Nanobody recognition of a pyrin domain: problems in interface design

The surface in question is a mostly helical face of a small domain, with an exposed tryptophan in a loop, acidic side chains around it, and a greasier patch to one side where a basic residue also sits. It belongs to a pyrin domain-containing protein from the lizard Podarcis muralis. Pyrin domains are small helical modules, best known for pairing with one another in inflammasome signalling. The binder is a nanobody, a single antibody domain that reaches its target through three loops, CDR1, CDR2 and CDR3. All structures and outcomes below are computed, not measured: they are a model's likely but untested predictions. Both chains are numbered sequentially from their first residue.

Target sequence: MEKTIADCLMSTLENLWEDELKRFKLKLNEFPLREGYDNIPLGTLEKADAVDLSHHLLSFYLEDYAVQVTAEVLRAINCRNEAQRLLVLTGKE

Starting nanobody sequence: QVQLVESGGGLVQPGRSLRLSCAASGYNFSYLFMAWYRQAPGKQRELVASIKSDGSARYADSVKGRFTISRDNGKNTVYLQMNSLKPEDTAVYYCNVYGRDYWGQGTQVTVSS

Computed backbone of the complex, before any changes:
């Protein structure tokens, strides 16, 4: 079975404790983005599990930018191992 | 999809030890965030220990210092070493991917004189 960008995002976010996932959501909501992109509303993020988040990231930011944003947010909340793992899995080191 | 099979439960006297095993099959076991849960009769299932892919682990307060979660990625297996067992540790023990809501049969641990 082929591993998609969505699968990589989902597995990475599933590798966070609940407190880390909460910090991820808060940081993602405020994260500075390229012109032309909107932040995901906090109300949407608060209810999302890792599956929901992976889909929201792809819907809002598309594949390559979703990976970049996810990795940058993970680093910002001191989940550096998870950020590096995502970049390795997706070939975007 | 990951398939998980728990084993190693049994009847033991207080103060003794047991080692539970969770055999996993499926892609990328080494990247999975794994956990052990337990459910005593009449109580809700509770998280006992969890271990990230990099080996970082957390424990419920009730088991700290007595239980150790570990993983062997070469054998696709997660372990729960349970030392100094108490009657209050009696429960069905389940392994799972952390946060996932699908449960197998588990393995019964009974700590009784």
């Amino acid at each position: 079975m082929e591993k998609t960008i969505a699968d990589c995002l989902m597995s990475t976010l599933e590798n966070l404790w609940e407190d880390e996932l909460k910090r991820f959501k808060l940081k993602l909501n405020e994260f500075p983005l390229r012109e032309g992109y909107d932040n995901i509303p906090l109300g949407t993020l608060e209810k999302a599990d890792a599956v929901d988040l992976s889909h929201h990231l792809l819907s809002f930011y598309l594949e390559d930018y979703a990976v970049q944003v996810t990795a940058e947010v993970l680093r910002a909340i001191n989940c550096r191992n998870e950020a590096q793992r995502l970049l390795v899995l997706t070939g975007k080191e | 999809q990951v398939q998980l099979v728990e084993s190693g439960g049994g009847l033991v006297q207080p103060g003794r030890s047991l080692r539970l095993s969770c055999a996993a099959s499926g892609y990328n076991f080494s990247y999975l965030f794994m956990a052990w849960y337990r459910q005593a009769p009449g109580k809700q299932r509770e998280l006992v220990a969890s271990i990230k892919s990099d080996g970082s682990a957390r424990y419920a307060d009730s088991v700290k210092g007595r239980f150790t979660i570990s993983r062997d990625n070469g054998k696709n297996t997660v372990y729960l070493q349970m030392n100094s067992l108490k009657p209050e540790d009696t429960a069905v023990y389940y392994c799972n991917v952390y946060g996932r809501d699908y449960w197998g049969q588990g393995t019964q641990v009974t700590v009784s004189s």

In the starting model, the target's Trp17 is the hub. The binder's Phe33 (CDR1) packs against it and against target Asn15 and Leu16; binder Arg58 (CDR2) and Tyr98 (CDR3) also lie on Trp17, and binder Ser50 (CDR2) hydrogen-bonds to it. Charge frames the hub: binder Lys52 pairs with target Glu20 and Glu82, and Arg58 with target Asp19. Binder Ser53 and Asp54 hydrogen-bond to target Asn15 and Asn81. Off to the side, binder Tyr31 (CDR1) rests on target Arg85 and Leu89. Each design below is compared with the incumbent, the best design so far.

Problem 1. Does F33M/A57L, made in the starting nanobody, confer improved recognition of the target?

Solution. Yes, predicted recognition improves greatly, and both mutations carry forward. Met33 packs on the same target residues as Phe33 did: Asn15, Leu16 and Trp17. Leu57, in CDR2, only grazes Trp17, as Ala57 did. Elsewhere, binder Tyr98 gains a hydrogen bond to the backbone of target Glu18. The contacts hardly explain so large a gain, and the two mutations cannot be separated here.

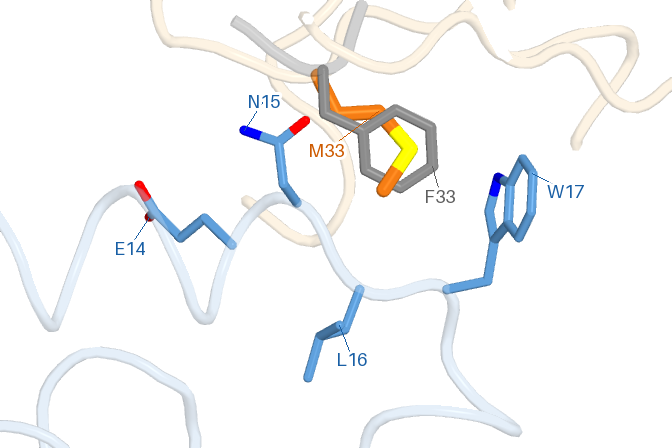
F33M in close-up, with the old side chain in gray, the new one in orange and target residues Glu14, Asn15, Leu16 and Trp17 in blue. Only one of the repeated predictions is pictured each time, with dashes for its possible hydrogen bonds; only those that persist from model to model count as bonds in the text.

Problem 2. Does R58S strengthen or weaken the complex with the target?

Solution. It weakens it severely, by prediction, and the incumbent stays. Arg58 in CDR2 lies along target Trp17 and forms a salt bridge with target Asp19. With Ser58 the model no longer places the binder with confidence, so there are no new contacts to read. A likely reason is charge: serine is short and neutral, and cannot pair with an aspartate.

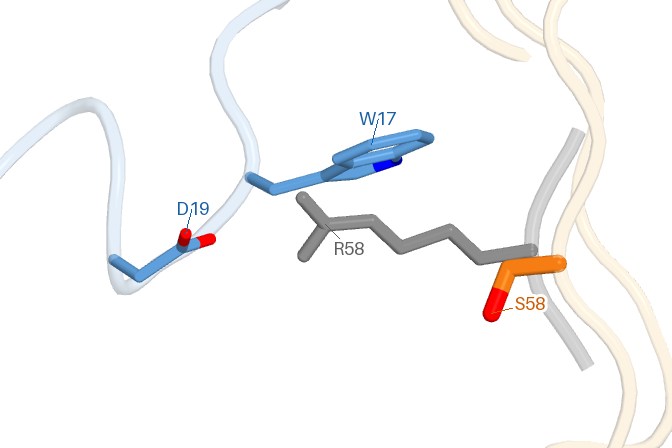
R58S in close-up, with target residues Trp17 and Asp19.

Problem 3. Characterise the effect of Y98H on binding to the target.

Solution. Unfavourable: predicted binding suffers badly, and Tyr98 is kept. In the incumbent this CDR3 residue packs on target Trp17 and its side chain hydrogen-bonds to the backbone of Glu18. His98 still touches both residues, but that hydrogen bond is gone. So are two from CDR2: Ser50 to Trp17, and Lys52 to the backbone of Asn15. Histidine's smaller, more polar ring is probably a poorer partner for the tryptophan.

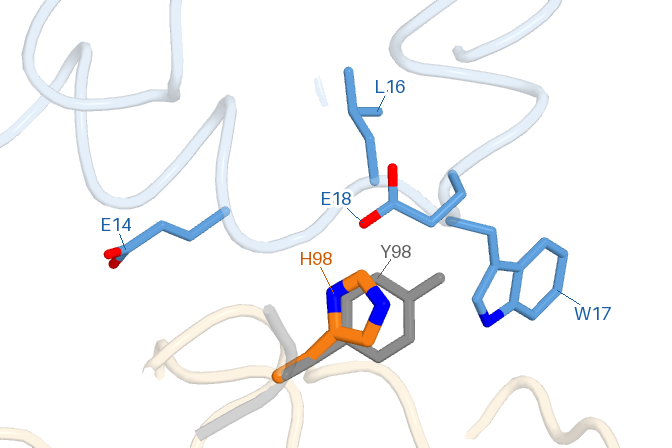
Y98H in close-up, with target residues Glu14, Leu16, Trp17 and Glu18.

Problem 4. Evaluate Y31W: better binder, worse binder, or equivalent?

Solution. Better binder, the model predicts, and Trp31 joins the incumbent. Tyr31 in CDR1 packs on target Lys3, Arg85 and Leu89. Trp31 keeps Lys3 and Leu89, gives up Arg85, and adds Cys8 and Ser11. Its backbone hydrogen bond to Asn15 is unchanged. The gain plausibly comes from tryptophan's larger aromatic surface.

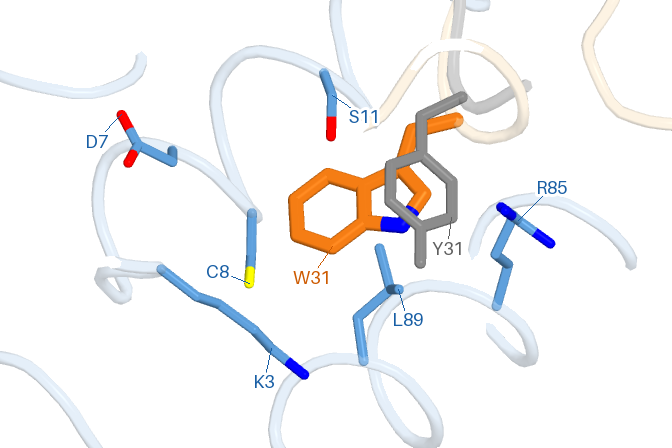
Y31W in close-up, with target residues Lys3, Asp7, Cys8, Ser11, Arg85 and Leu89.

Problem 5. Does W31F confer improved recognition of the target?

Solution. No, predicted recognition worsens, and Trp31 stays. Phe31 returns to the contacts tyrosine had at this CDR1 position, packing on target Lys3, Arg85 and Leu89 and losing Cys8 and Ser11. The backbone hydrogen bond to Asn15 survives. Phenylalanine is aromatic but smaller, which fits the idea that size counts here.

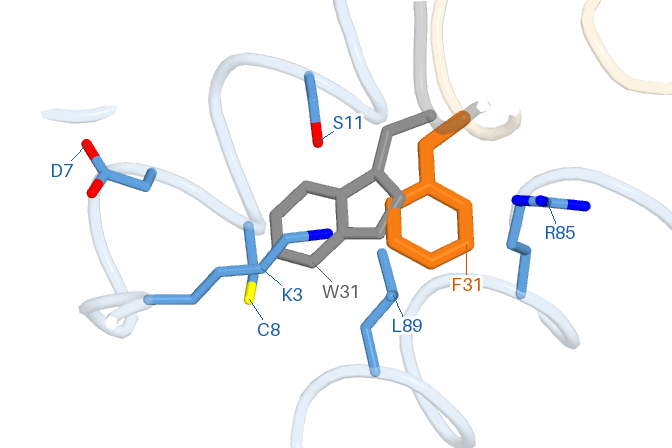
W31F in close-up, with target residues Lys3, Asp7, Cys8, Ser11, Arg85 and Leu89.

Problem 6. Does Y27L strengthen or weaken the complex with the target?

Solution. It does neither: the prediction is about level, and the incumbent keeps Tyr27. This residue, near the start of CDR1, merely brushes target Met1, Glu2 and Asp7. Leu27 has no steady contact with the target at all. Losing so light a touch would be expected to cost little.

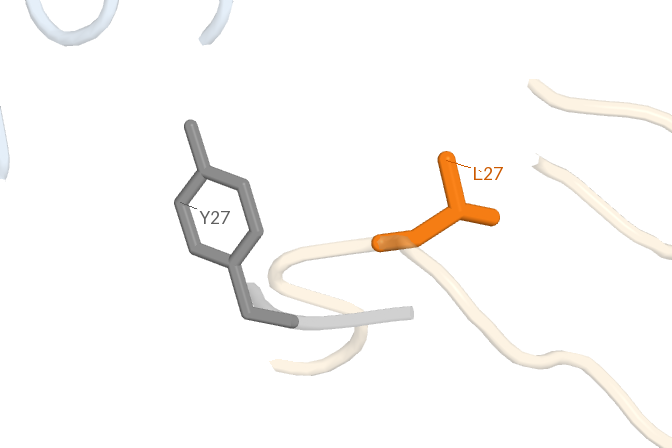
Y27L in close-up, with the old binder laid onto the new pose and no target residue near enough to be drawn.

Problem 7. Characterise the effect of R58T on binding to the target.

Solution. Unfavourable: predicted binding suffers severely, and Arg58 remains. What is at stake is again its packing on target Trp17 and its salt bridge with target Asp19. With Thr58 the model finds no placement it trusts. Threonine is slightly bulkier than serine but just as neutral, so the missing positive charge is the likelier culprit.

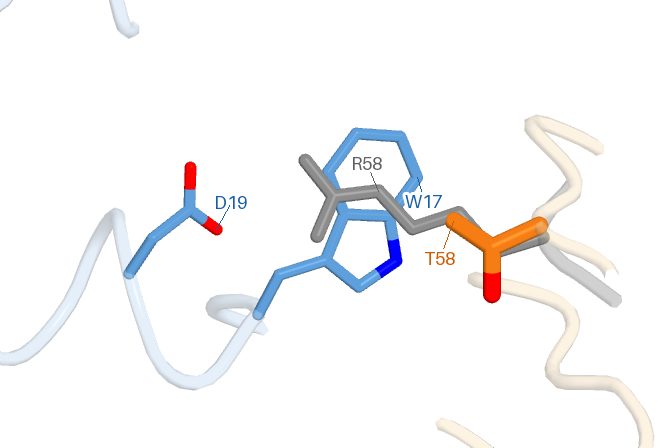
R58T in close-up, with target residues Trp17 and Asp19.

Problem 8. Evaluate L57A: better binder, worse binder, or equivalent?

Solution. Worse binder, by prediction, so Leu57 stays. This mutation alone restores the starting residue in CDR2. Both side chains only skim target Trp17, but with Ala57 the hydrogen bond from binder Lys52 to the backbone of Asn15 disappears. Leucine's extra greasy bulk may help indirectly, by steadying its neighbours. The result also suggests that A57L contributed to the gain in the first design.

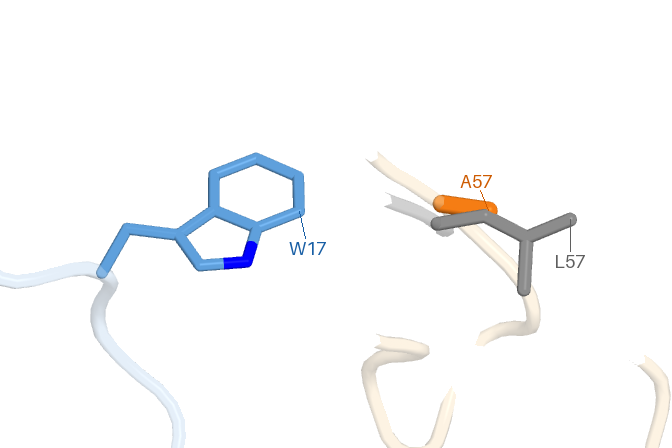
L57A in close-up, with target residue Trp17.

Problem 9. Does S50G confer improved recognition of the target?

Solution. No; predicted recognition is essentially unaffected, and Ser50 is retained. Ser50 in CDR2 hydrogen-bonds to target Trp17, while Gly50 only grazes it. Binder Asp54 also loses its hydrogen bond to Asn81. In exchange, binder Asn28 bonds to Lys3, and the backbone of Trp31 to Ser11. These gains and losses may roughly cancel.

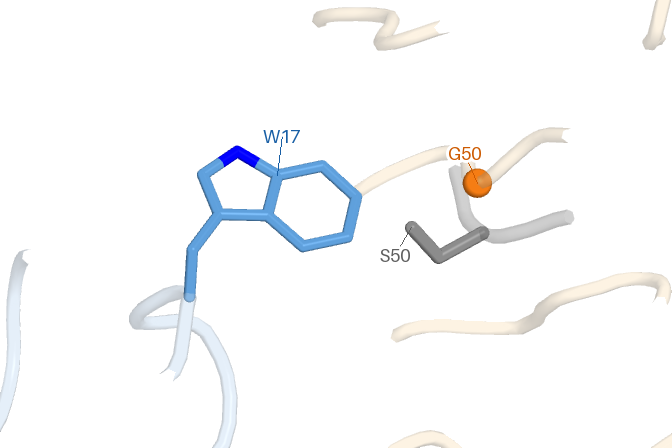
S50G in close-up, with target residue Trp17.

Problem 10. Does M33G strengthen or weaken the complex with the target?

Solution. It weakens it drastically, in the model's estimate, and Met33 stays. In the incumbent this CDR1 side chain packs on target Glu14, Asn15, Leu16 and Trp17. Gly33 leaves the model without a reliable placement. Glycine has no side chain to fill the space, which probably removes a central piece of the packing.

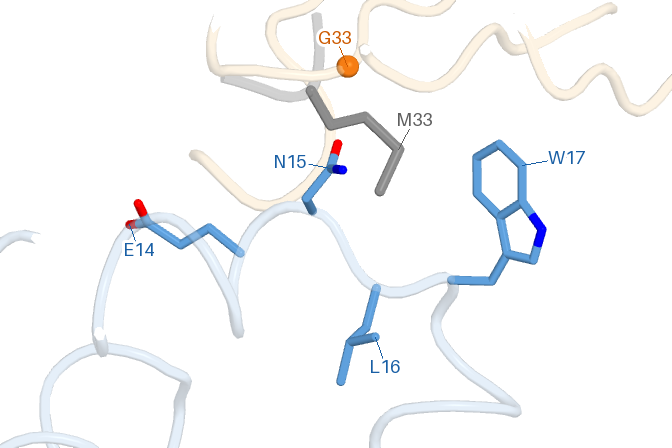
M33G in close-up, with target residues Glu14, Asn15, Leu16 and Trp17.

Problem 11. Characterise the effect of K52N on binding to the target.

Solution. Unfavourable: binding is predicted to suffer severely, and Lys52 is kept. This CDR2 lysine forms salt bridges with target Glu20 and Glu82, packs on Asn15 and Trp17, and hydrogen-bonds to the backbone of Asn15. With Asn52 no trustworthy pose emerges. Asparagine is shorter and uncharged, so it cannot answer the two glutamates.

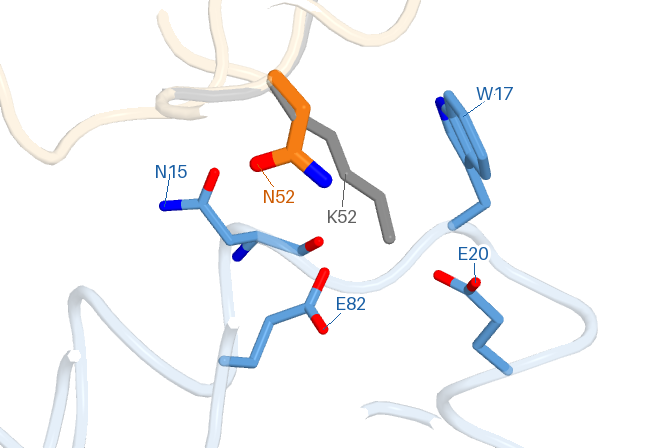
K52N in close-up, with the variant laid onto the earlier design's pose and target residues Asn15, Trp17, Glu20 and Glu82.

Problem 12. Evaluate Y27R/M33P: better binder, worse binder, or equivalent?

Solution. Far worse binder, by prediction, and neither mutation is adopted. Tyr27 has only light contact with target Met1, Glu2 and Asp7, whereas Met33 packs on Glu14, Asn15, Leu16 and Trp17. The model gives no dependable pose for the pair. Proline's rigid ring could well disturb CDR1, but the two changes came together and the blame cannot be assigned.

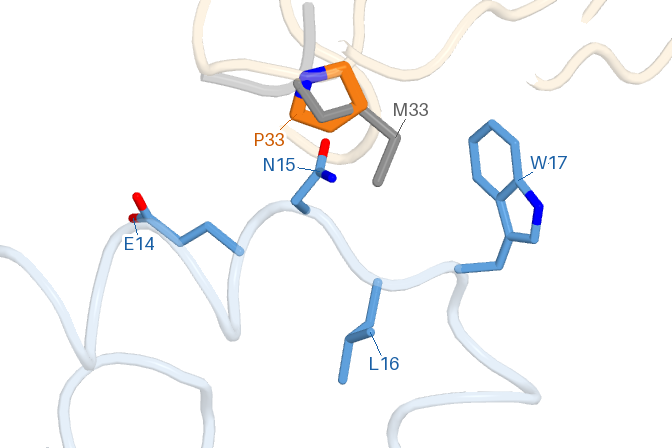
M33P in close-up, with target residues Glu14, Asn15, Leu16 and Trp17.

Problem 13. Does M33H confer improved recognition of the target?

Solution. No, predicted recognition worsens sharply, and Met33 holds its place. The contacts at risk are those with target Glu14, Asn15, Leu16 and Trp17, and with His33 the model cannot settle on a pose. Histidine has some bulk but is polar, so it is probably a poor substitute for a greasy side chain against leucine and tryptophan.

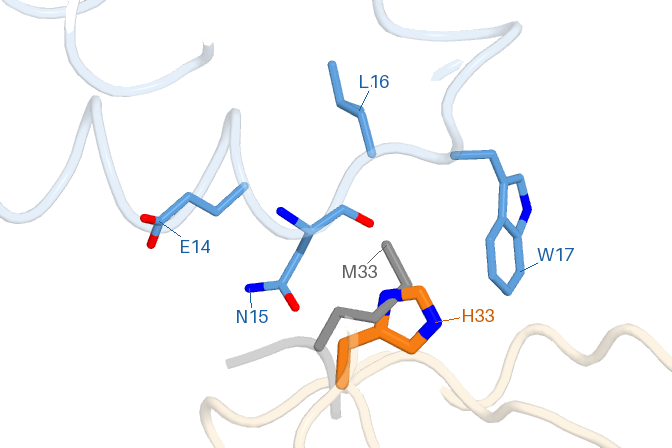
M33H in close-up, with target residues Glu14, Asn15, Leu16 and Trp17.

Problem 14. Does S53G strengthen or weaken the complex with the target?

Solution. It weakens it greatly, the model predicts, and Ser53 remains. This CDR2 residue hydrogen-bonds to target Asn15 through both its backbone and its side chain; Gly53 makes neither bond and just grazes Asn15. In CDR1, Trp31 picks up Arg85 but loses its backbone hydrogen bond to Asn15, while Met33's backbone gains one. Glycine's flexibility may loosen the loop.

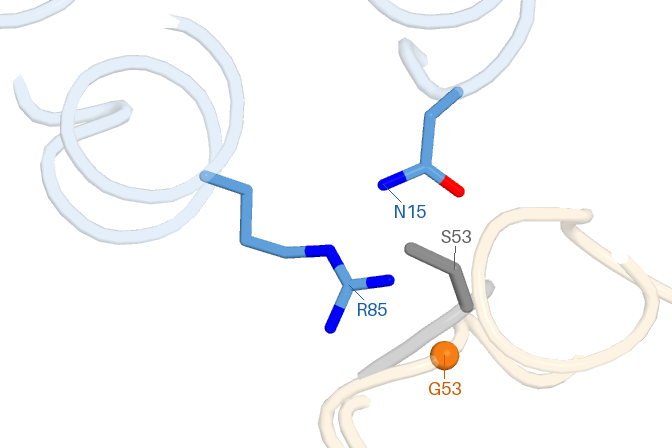
S53G in close-up, with target residues Asn15 and Arg85.

Problem 15. Characterise the effect of R100K on binding to the target.

Solution. Neutral: predicted binding is about unaltered, and the incumbent keeps Arg100. This CDR3 residue forms a salt bridge with target Glu14, and Lys100 forms the same one. Both side chains are long and positively charged, which probably explains the tie.

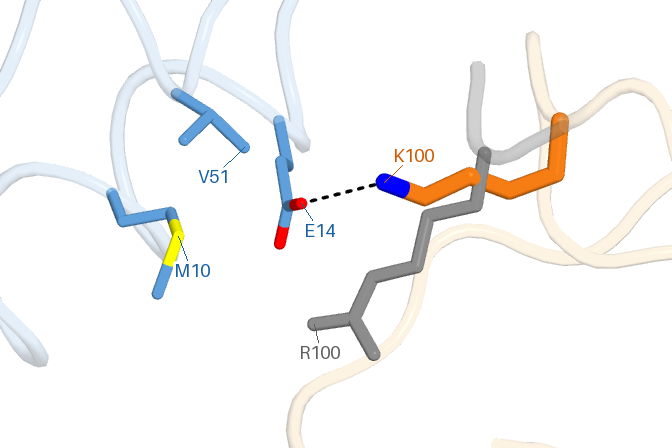
R100K in close-up, with target residues Met10, Glu14 and Val51.

Problem 16. Evaluate M33Y/S50Y: better binder, worse binder, or equivalent?

Solution. Much worse binder, according to the model, and both mutations are dropped. Met33 packs on target Glu14, Asn15, Leu16 and Trp17, and Ser50 hydrogen-bonds to Trp17. With two tyrosines in their place, no pose is credible. Two large side chains may crowd the region around Trp17, though the design cannot say which one does the harm.

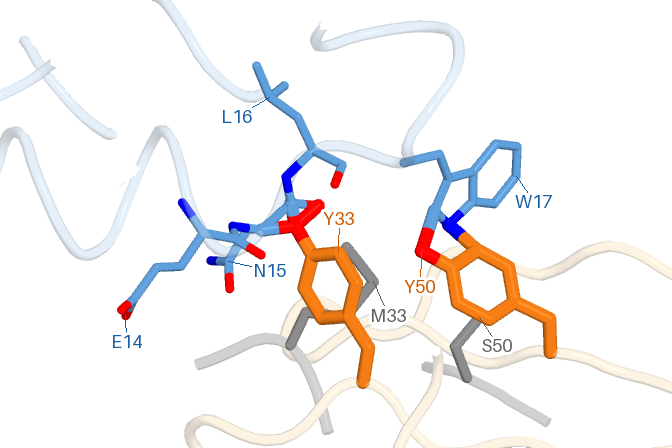
M33Y and S50Y in close-up, with target residues Glu14, Asn15, Leu16 and Trp17.

Problem 17. Does S50E confer improved recognition of the target?

Solution. No, recognition is predicted to worsen greatly, and Ser50 stays. Glu50 trades the hydrogen bond to target Trp17 for packing against it, and binder Lys52 newly touches Leu16, but binder Tyr98 no longer packs on Trp17. A negative charge is also likely to be unwelcome on so acidic a surface.

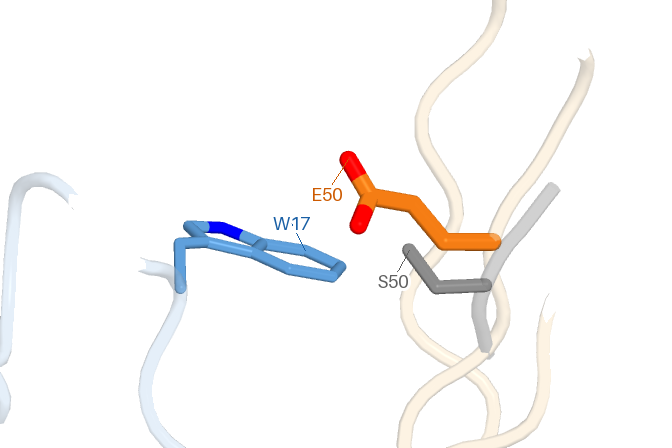
S50E in close-up, with target residue Trp17.

Problem 18. Does S53A strengthen or weaken the complex with the target?

Solution. It strengthens it, by prediction, and Ala53 enters the incumbent. The side-chain hydrogen bond to target Asn15 is lost, but the backbone one remains. The side-chain bond therefore seems dispensable. Alanine is also less flexible than glycine, which may be why this small residue succeeds where Gly53 did not.

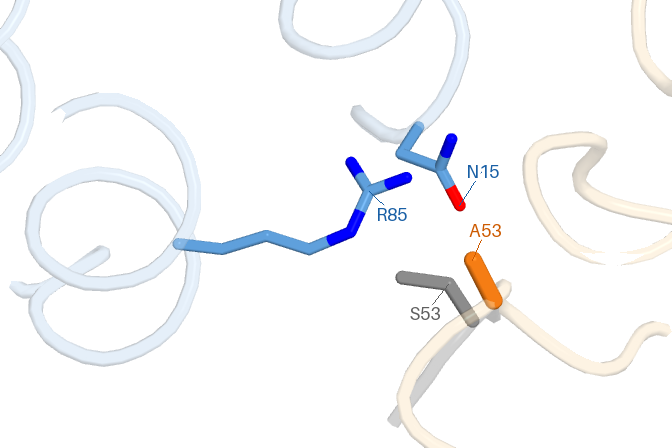
S53A in close-up, with target residues Asn15 and Arg85.

Problem 19. Characterise the effect of L57S/R100Y on binding to the target.

Solution. Unfavourable: predicted binding suffers, and the incumbent is unchanged. Ser57 still only skims target Trp17, much as Leu57 did. Tyr100 loses the salt bridge with Glu14 and barely meets that residue. Losing a charge pair is a plausible cost, as is losing leucine's greasy bulk, but the design does not separate them.

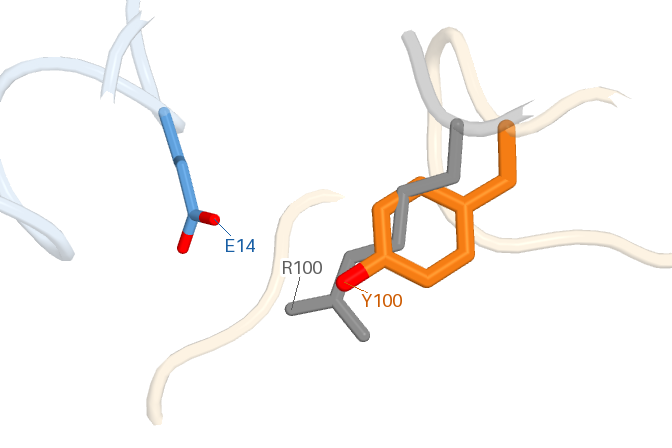
R100Y in close-up, with target residue Glu14.

The best design overall is therefore the one that carries Y31W, F33M, S53A and A57L, and it is predicted to bind far better than the starting nanobody.

Final nanobody sequence: QVQLVESGGGLVQPGRSLRLSCAASGYNFSWLMMAWYRQAPGKQRELVASIKADGSLRYADSVKGRFTISRDNGKNTVYLQMNSLKPEDTAVYYCNVYGRDYWGQGTQVTVSS

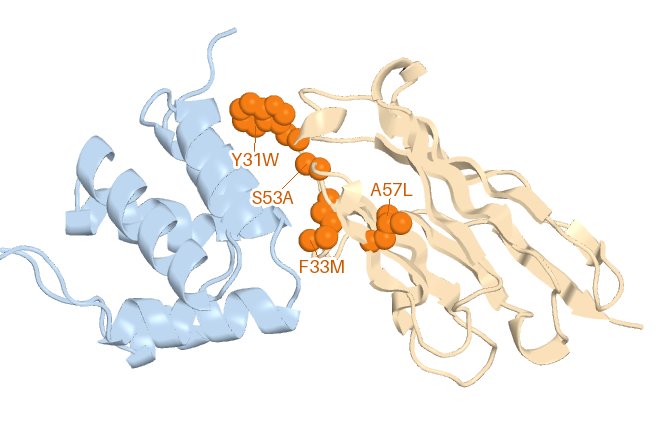
The whole final complex, with the target in pale blue, the binder in pale orange and the side chains that differ from the start as orange spheres.

What does this target want from a binder? The predictions favor a greasy, flexible side chain at position 33, over target Leu16 and Trp17: methionine serves, while glycine and histidine fail. Proline and tyrosine also fail there, but only alongside other mutations. Tyr98 should stay, since histidine is a costly replacement. Position 31 favors the largest aromatic, tryptophan, which reaches Cys8 and Ser11 where tyrosine and phenylalanine do not.

Around that core, the predictions favor positive charge facing the target's acids. Arg58 opposite Asp19 and Lys52 opposite Glu20 and Glu82 do not tolerate the small neutral replacements tried. At position 100, arginine and lysine serve equally opposite Glu14; tyrosine was tried only together with L57S, so its own cost is unknown.

The rest of CDR2 calls for restraint. Position 50 accepts serine or glycine but not glutamate, and a tyrosine there is doubtful. Position 53 favors alanine over serine, and either over glycine. Position 57 favors leucine over alanine, despite its slight contact. Position 27 matters little when changed to leucine. What to avoid, then, is added negative charge near Trp17, lost positive charge opposite the acids, and glycine at positions 33 and 53. One question stays open: in the final model, binder Asp54 sits close to target Glu82, a pairing of like charges that no design here tests.